The surface covered by this binder is mostly helical: a stretch near the target's N-terminus that mixes acidic, small and nonpolar side chains, and a second helical patch just beyond it. The target is a DUF4440 domain-containing protein from Rhodobacterales, and the binder is a nanobody.

Target sequence: MTTEDTLWATEELFWTQGADSARAMTAKGAVFVFPYPVGILQGDRIWREDLVAQRWRSVEFSERCDSRERNIAVLAYRASALREGEPGYEAYCTSSYLNDDGTWLRIMHQQTPLTGSHPS

Starting nanobody: QVQLVESGGGLVQAGGSLRLSCAASGSIDIILIMGWYRQAPGKQREVVATSTYLGRTKYADSVKGRFTISRDNDKNTVDLQMNNLKPEDTADYYCRAEILLPGKPLKAYWGQGTQVTVSS

The two are predicted to dock like this:
Amino acid sequence: MTTEDTLWATEELFWTQGADSARAMTAKGAVFVFPYPVGILQGDRIWREDLVAQRWRSVEFSERCDSRERNIAVLAYRASALREGEPGYEAYCTSSYLNDDGTWLRIMHQQTPLTGSHPS
Amino acid sequence: QVQLVESGGGLVQAGGSLRLSCAASGSIDIILIMGWYRQAPGKQREVVATSTYLGRTKYADSVKGRFTISRDNDKNTVDLQMNNLKPEDTADYYCRAEILLPGKPLKAYWGQGTQVTVSS
Repeated sequence: MTTEDTLWATEELFWTQGADSARAMTAKGAVFVFPYPVGILQGDRIWREDLVAQRWRSVEFSERCDSRERNIAVLAYRASALREGEPGYEAYCTSSYLNDDGTWLRIMHQQTPLTGSHPS
Repeated sequence: QVQLVESGGGLVQAGGSLRLSCAASGSIDIILIMGWYRQAPGKQREVVATSTYLGRTKYADSVKGRFTISRDNDKNTVDLQMNNLKPEDTADYYCRAEILLPGKPLKAYWGQGTQVTVSS
């Protein structure tokens, strides 16, 4: 029912669906902060083929927290993600969304890996 | 063109069961959330049950344990199994879906509604 339900569904698909769907729900000037060595990316650099070629096969979110102020919404969560041939990845994550004329677009995403975890 | 087509409404005695179905058609990239809403005469439309693409469900408190939502991502359908129906479940039931079409922003769509009448 709520805007929060929509954004949580969007965030789950962000991890598991192809780049085209994720890009469609992300602002053109968005800023992503990935763990070293990928680091800080903005705009078109987020969608470089070498960064988006492998998708997570599954993700589960826990410790969910959301906050909304007018046209800005922030999601915070612990992600537990799996993909073929790799150990599990765990990170504390945030995504911020801005309502742009009735449409919510991700404007920021950050991942902070838990010790011993890395996204490769 | 997106169309949501509902079916399965009707008249049933208290304690009985009905199954509602909704099918989405069109050139659809992804449906984030599909679900059922209802509106009784003189009341505001309220959420009954929703299901995300990855299978996370939510229910209104008044229907928990009696109604079950199920979704088929391959067929783009959502069903609502309604058991132990009560006169207070009498309402118009509407399918709602949040759909990402290729090249378009995420948008909500509504079906035409199907009436459920529960007689005592």

All structures and effects on binding here are computed, so treat them as plausible estimates rather than measurements. Numbering runs sequentially along each chain, not by an antibody scheme. Each variant is made from, and compared with, the parent sequence, meaning the best nanobody so far. Replacements carry forward only where stated.

Problem: Tyr53 in the binder's CDR2 rests against target Leu13, and Leu106 in CDR3 against target Met25. What does Tyr53Asp + Leu106Val do?

Solution: Predicted affinity is lower, and no reliable binding arrangement emerges. A charge beside Leu13 or a shorter reach toward Met25 could be responsible.

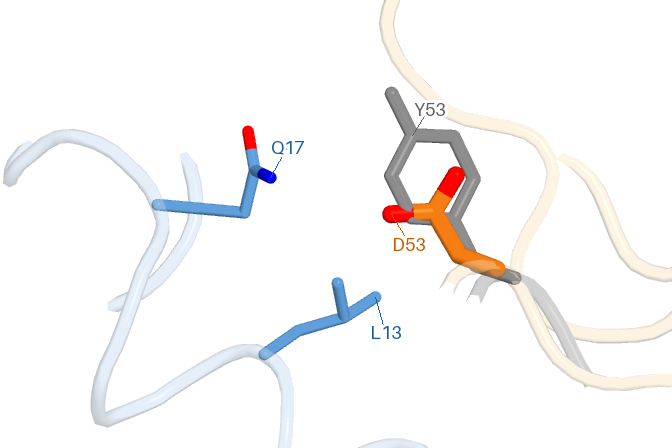
Tyr53Asp near target Leu13 and Gln17, with the old side chain gray, the new one orange and target residues blue. The close-ups each come from a single predicted structure, whose polar contacts are dashed; the text counts only contacts that most of the models share.

Problem: In CDR1, Asp29 has no steady partner, while Ile33 touches target Ala9. How does Asp29Glu + Ile33Leu fare?

Solution: It scores below the parent sequence, and its placement is uncertain. Both replacements preserve chemical character, which suggests that length or branching matters at one position or both.

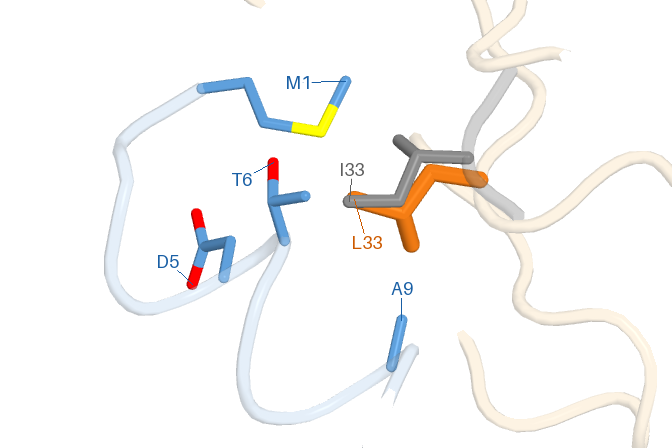
Ile33Leu beside target Met1, Asp5, Thr6 and Ala9.

Problem: Ile33Val alone trims a carbon from the side chain touching target Ala9. What follows?

Solution: The replacement is expected to reduce affinity. No dependable complex is modelled, but isoleucine's full length may be needed to reach a partner as small as alanine.

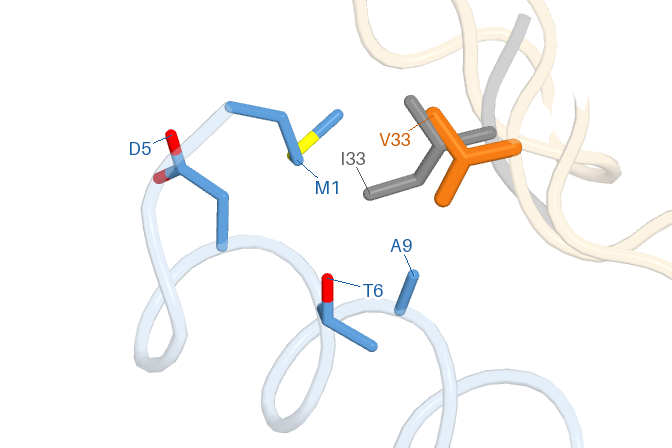
Ile33Val with target Met1, Asp5, Thr6 and Ala9.

Problem: In CDR2, Arg56 forms a salt bridge with target Glu12 while lying near the like-charged target Arg64, and Lys58 pairs with target Asp5. What about Arg56Glu + Lys58Gln?

Solution: Predicted affinity is lower, with no trustworthy pose. Giving up the salt bridges and facing Glu12 with another acid probably outweighs any relief near Arg64.

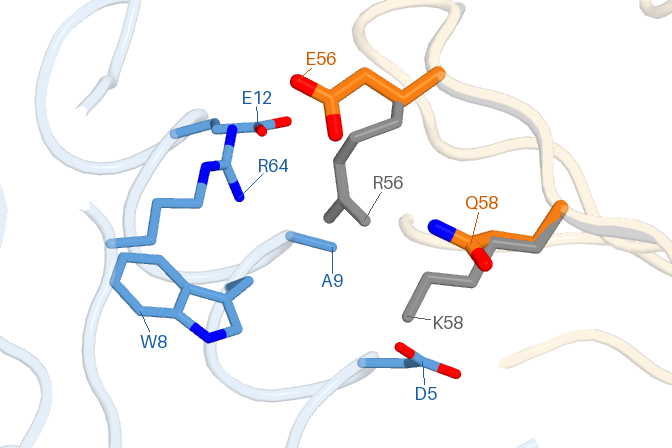
Arg56Glu + Lys58Gln laid onto the parent's pose, near target Asp5, Glu12 and Arg64.

Problem: Leu106Tyr puts an aromatic ring where CDR3 meets target Met25. Does it matter?

Solution: The variant scores about level with the parent sequence, which is kept. Tyr106 touches target Thr6 as well as Met25. Elsewhere, binder Asp29 gains a hydrogen bond to target Ser21 and binder Pro105 meets target Leu105, while binder Leu100 loses target Ala24. The added contacts bring no clear predicted benefit.

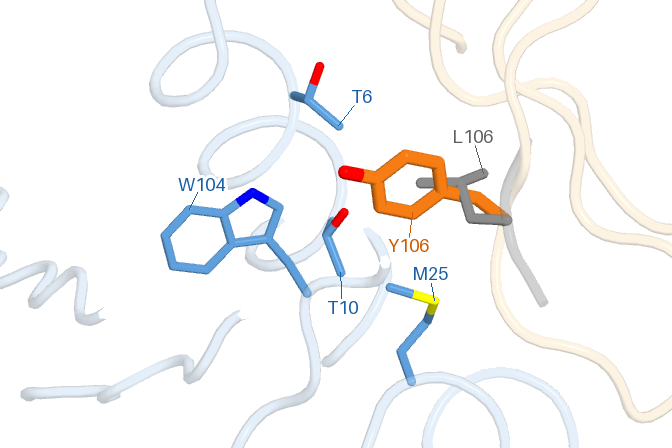
Leu106Tyr among target Thr6, Thr10, Met25 and Trp104.

Problem: Tyr53Leu exchanges the ring lying on target Leu13 for a branched hydrocarbon. What is the effect?

Solution: This is expected to reduce affinity, and the binder's position becomes unclear. Nonpolar character alone is apparently insufficient here, and leucine's shape may fit poorly.

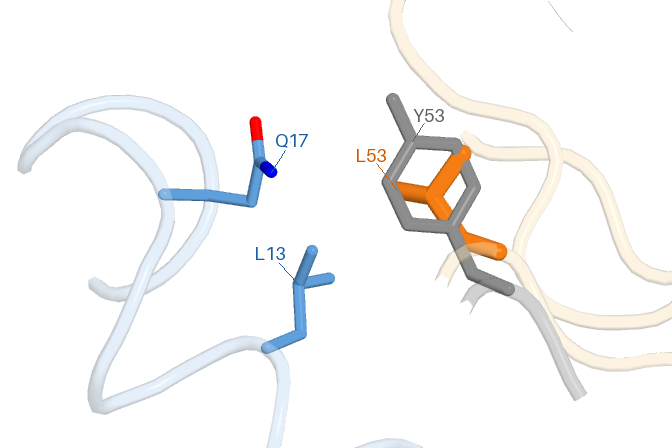
Tyr53Leu next to target Leu13 and Gln17.

Problem: Leu54 in CDR2 leans on target Glu12. How does Leu54Tyr compare?

Solution: It scores below the parent sequence and cannot be placed with confidence. The ring may be too bulky for the space beside the helix.

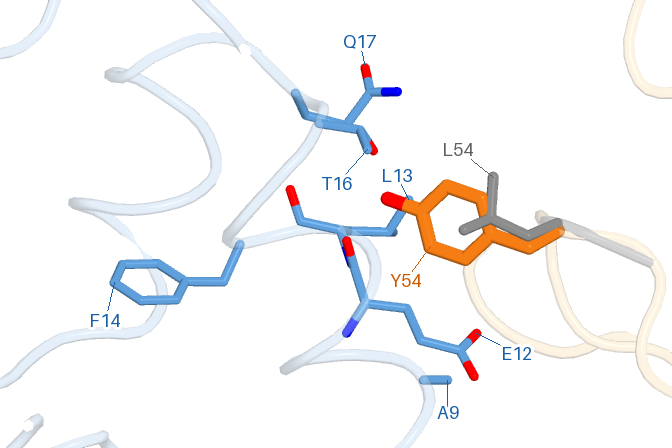
Leu54Tyr superimposed on the parent's pose, near target Glu12, Leu13, Thr16 and Gln17.

Problem: Leu54Arg + Lys58Tyr adds a positive charge at the contact with target Glu12 and removes the one paired with target Asp5. What is the balance?

Solution: Predicted affinity is lower, and the contacts are unresolved. Arginine's bulk or the missing Asp5 salt bridge could explain it, but the two cannot be separated.

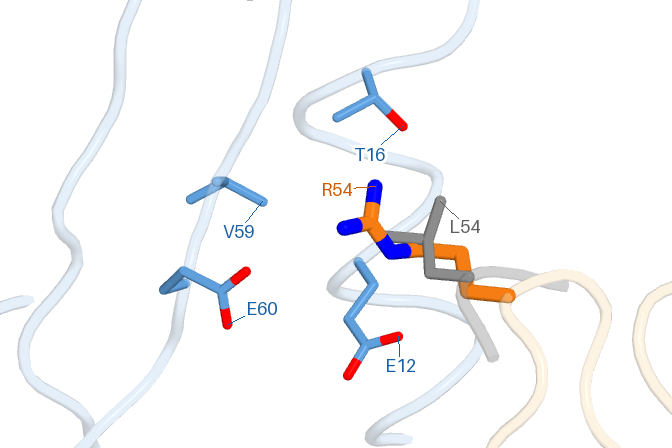
Leu54Arg with target Glu12, Thr16, Val59 and Glu60.

Problem: Tyr53Ala cuts the side chain on target Leu13 down to a methyl group. What happens?

Solution: Predicted affinity is about the same, and the parent sequence stays. Ala53 only grazes Leu13, and binder Leu100 loses contact with target Ser21. Since alanine is tolerated and leucine is not, an awkward shape may cost more here than a missing ring.

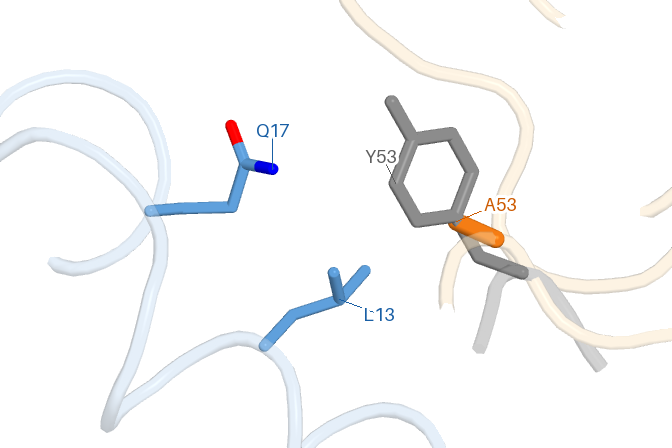
Tyr53Ala beside target Leu13 and Gln17.

Problem: Pro105 in CDR3 sits against target Thr103. What does Pro105Leu do?

Solution: The variant scores below the parent sequence, without a convincing pose. Proline restricts the backbone, so it may hold the loop in a shape that leucine cannot maintain.

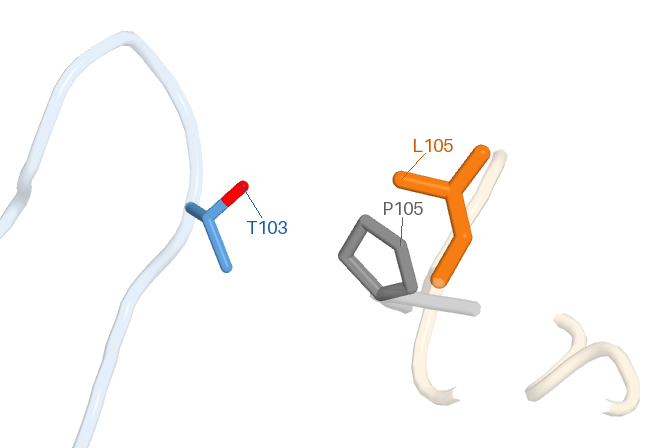
Pro105Leu next to target Thr103.

Problem: Leu32 in CDR1 contacts target Ala9, Thr10 and Leu13, and binder Pro105 contacts target Thr103. How does Leu32Arg + Pro105Asp fare?

Solution: The pair is expected to reduce affinity, and the modelled arrangement is unreliable. A long, charged side chain may not fit against the helix, although losing proline could suffice.

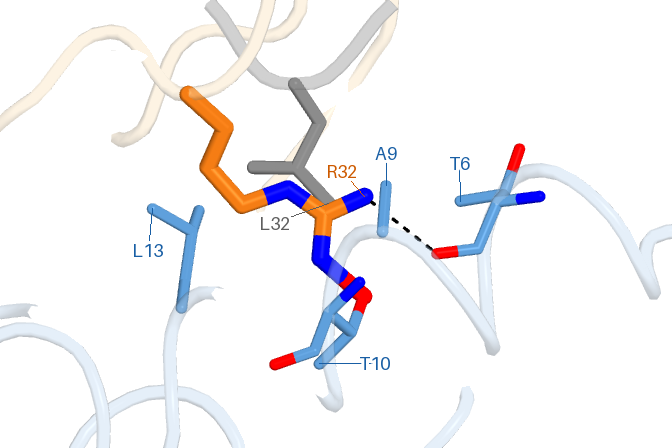
Leu32Arg facing target Thr6, Ala9, Thr10 and Leu13.

Problem: Leu100 in CDR3 covers target Ser21 and Ala24. What comes of Leu100Thr?

Solution: Predicted affinity is lower, with no well-defined complex. The shorter, more polar threonine probably covers these small residues less well.

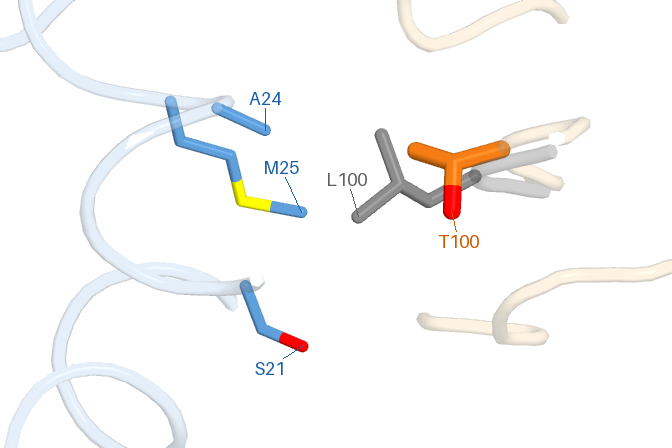
Leu100Thr near target Ser21, Ala24 and Met25.

Problem: Ile30 in CDR1 touches target Leu13 and Gln17, while Glu98 in CDR3 lies against target Thr6 and hydrogen-bonds to it. What about Ile30Leu + Glu98Leu?

Solution: Predicted affinity is essentially unchanged, and neither replacement is kept. Leu30 retains only Leu13, Leu98 just brushes Thr6, and binder Arg56 now also presses against target Glu12. The Glu98 hydrogen bond seems dispensable, at least in this combination.

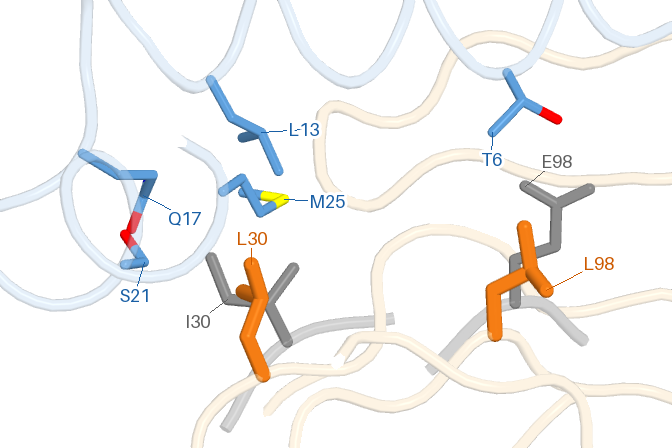
Ile30Leu + Glu98Leu with target Thr6, Leu13, Gln17, Ser21 and Met25.

Problem: Binder Leu54 touches target Glu12, and binder Arg56 forms a salt bridge with it. What does Leu54Asn + Arg56Leu do?

Solution: It scores below the parent sequence, and its contacts are uncertain. Leucine cannot pair with Glu12, a plausible cause, though Asn54 may contribute.

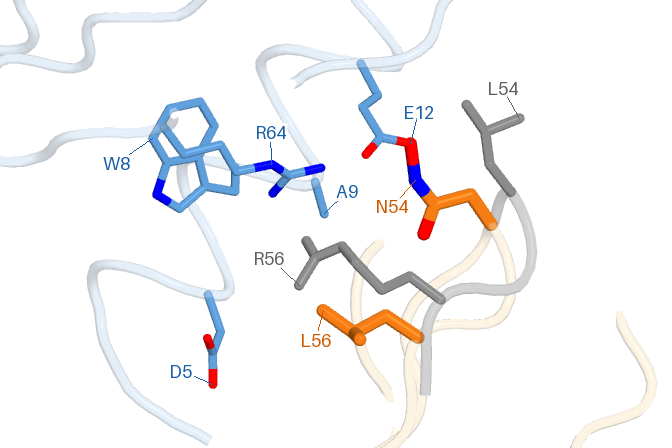
Leu54Asn + Arg56Leu near target Asp5, Trp8, Ala9, Glu12 and Arg64.

Problem: Asp29Tyr + Arg56Gln changes a CDR1 residue with no steady contact and neutralizes the partner of target Glu12. What results?

Solution: Predicted affinity is lower, and no pose is secure. Every variant so far that removes Arg56 does worse, suggesting that its charge matters, but each includes another replacement.

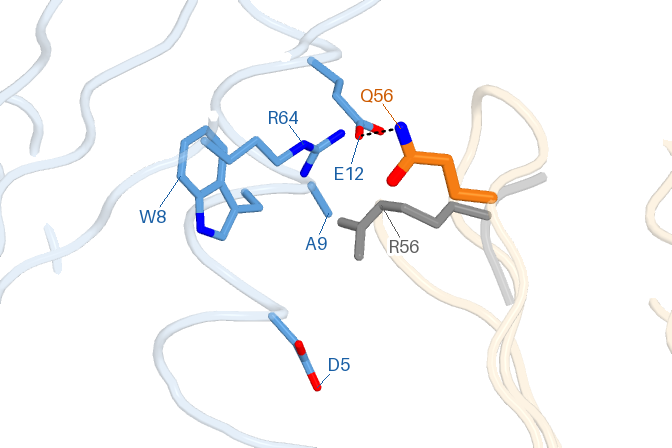
Arg56Gln with target Asp5, Trp8, Ala9, Glu12 and Arg64.

Problem: Binder Leu54 rests on target Glu12, while Arg96 in CDR3 has no steady target contact. How does Leu54Ser + Arg96Tyr compare?

Solution: It scores above the parent sequence, and both replacements carry forward. Ser54 hydrogen-bonds to Glu12, and Tyr96 lies against target Met1. A small hydroxyl-bearing side chain plausibly suits the carboxylate better than leucine or bulky tyrosine does, while the ring at 96 offers methionine a packing surface. Either or both could supply the gain.

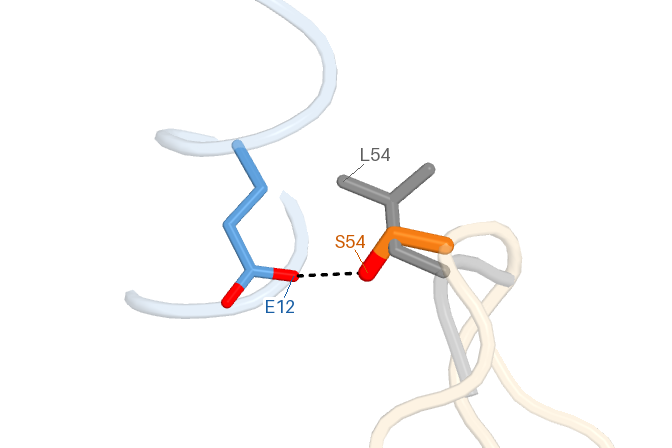
Leu54Ser beside target Glu12.

Problem: In the new parent sequence, Leu32Asn puts an amide where CDR1 meets target Ala9, Thr10 and Leu13. What is the effect?

Solution: This is expected to enhance affinity greatly, and the variant becomes the parent sequence. Asn32 still packs against Ala9 and Leu13, and it hydrogen-bonds to the target backbone at Thr6 and Thr10 and to the Thr10 side chain. Binder Ile33 also gains contact with target Asp5. Asparagine is close to leucine in shape, so it probably fills the same space while adding directional bonds.

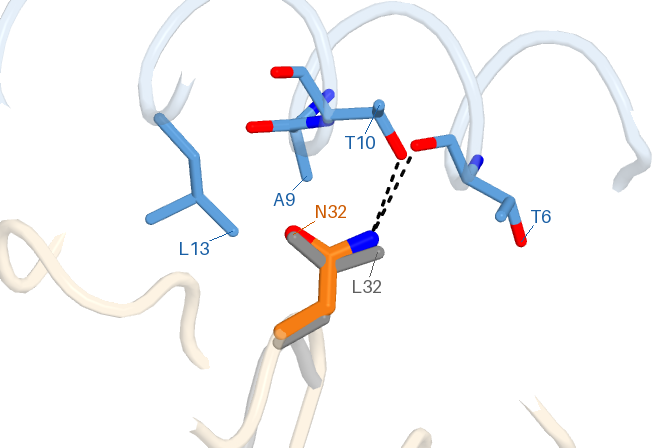
Leu32Asn facing target Thr6, Ala9, Thr10 and Leu13.

Problem: Binder Ile33 now touches target Met1, Asp5 and Ala9. What does Ile33Arg do?

Solution: Predicted affinity is far lower, and the binder has no dependable placement. Although Asp5 offers an opposite charge, the site probably needs isoleucine's particular nonpolar shape, consistent with the valine and leucine variants.

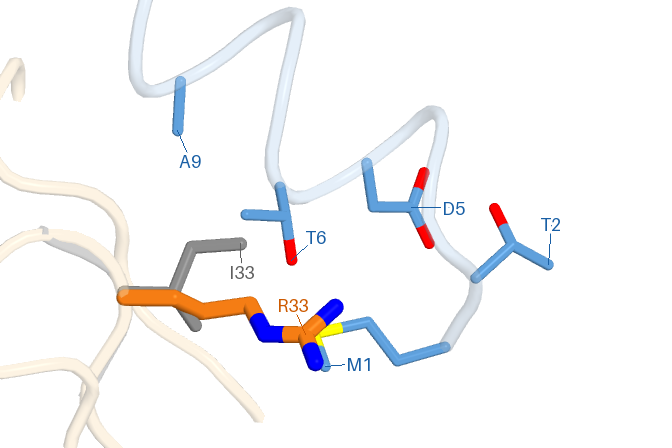
Ile33Arg laid onto the parent's pose, near target Met1, Thr2, Asp5, Thr6 and Ala9.

Problem: In CDR2, Thr52 touches target Ala9, and Tyr53 now contacts target Leu13 and Gln17. How does Thr52Tyr + Tyr53Val fare?

Solution: It scores far below the parent sequence, with no credible pose. Tyrosine at 52 may crowd the helix, and branched valine at 53 may share leucine's difficulty. Neither is tested alone.

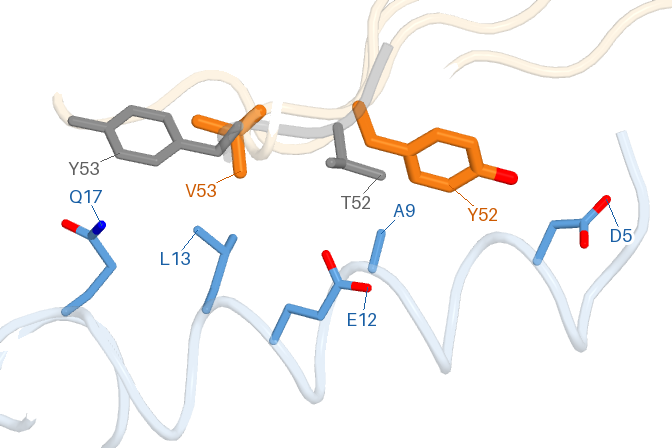
Thr52Tyr + Tyr53Val with target Asp5, Ala9, Glu12, Leu13 and Gln17.

The best design overall is Leu32Asn + Leu54Ser + Arg96Tyr. Its predicted affinity is far higher than that of the starting nanobody, and its interface is modelled with confidence.

Final nanobody: QVQLVESGGGLVQAGGSLRLSCAASGSIDIINIMGWYRQAPGKQREVVATSTYSGRTKYADSVKGRFTISRDNDKNTVDLQMNNLKPEDTADYYCYAEILLPGKPLKAYWGQGTQVTVSS

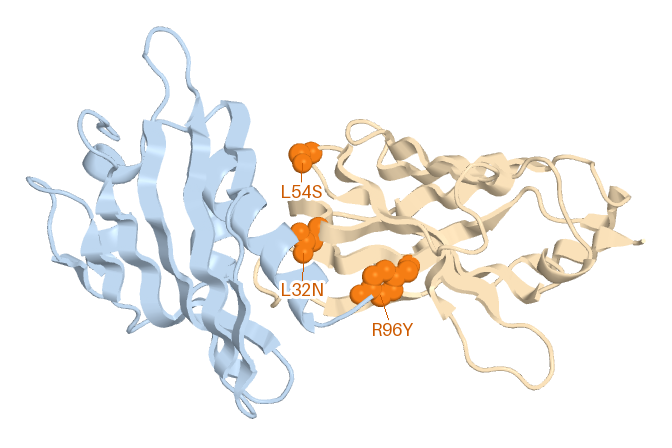
The whole final complex, with the target pale blue, the binder pale orange and the side chains that differ from the start as orange spheres.

The predictions favor a binder that meets the target's N-terminal helix with compact, closely fitting side chains. The clearest preference is for asparagine at binder position 32, hydrogen-bonding to target Thr6 and Thr10. Around it, binder Ile33 and Thr52 cover target Ala9, while binder Ile30 and Tyr53 cover target Leu13 and Gln17.

For the target's acidic residues, the favored partners are hydrogen-bond donors and positive charges. Binder Ser54 bonds to target Glu12, although its benefit is seen only together with Tyr96. Binder Lys58 pairs with target Asp5, and in the final model binder Arg56 pairs with target Glu12 and Glu60 and bonds to the backbone of target Val59. In CDR3, the predictions favor keeping Leu100 over target Ser21 and Ala24, and Pro105 against target Thr103.

Some changes appear neutral: alanine at binder position 53, tyrosine at 106, and leucines at 30 and 98 together. The predictions argue against shortening or charging Ile33, placing leucine at 53 or a large side chain at 54, putting threonine at 100, or giving up Pro105. On the weaker evidence of paired replacements, they also discourage bulk at 52 and removal of the positive charges at 56 and 58.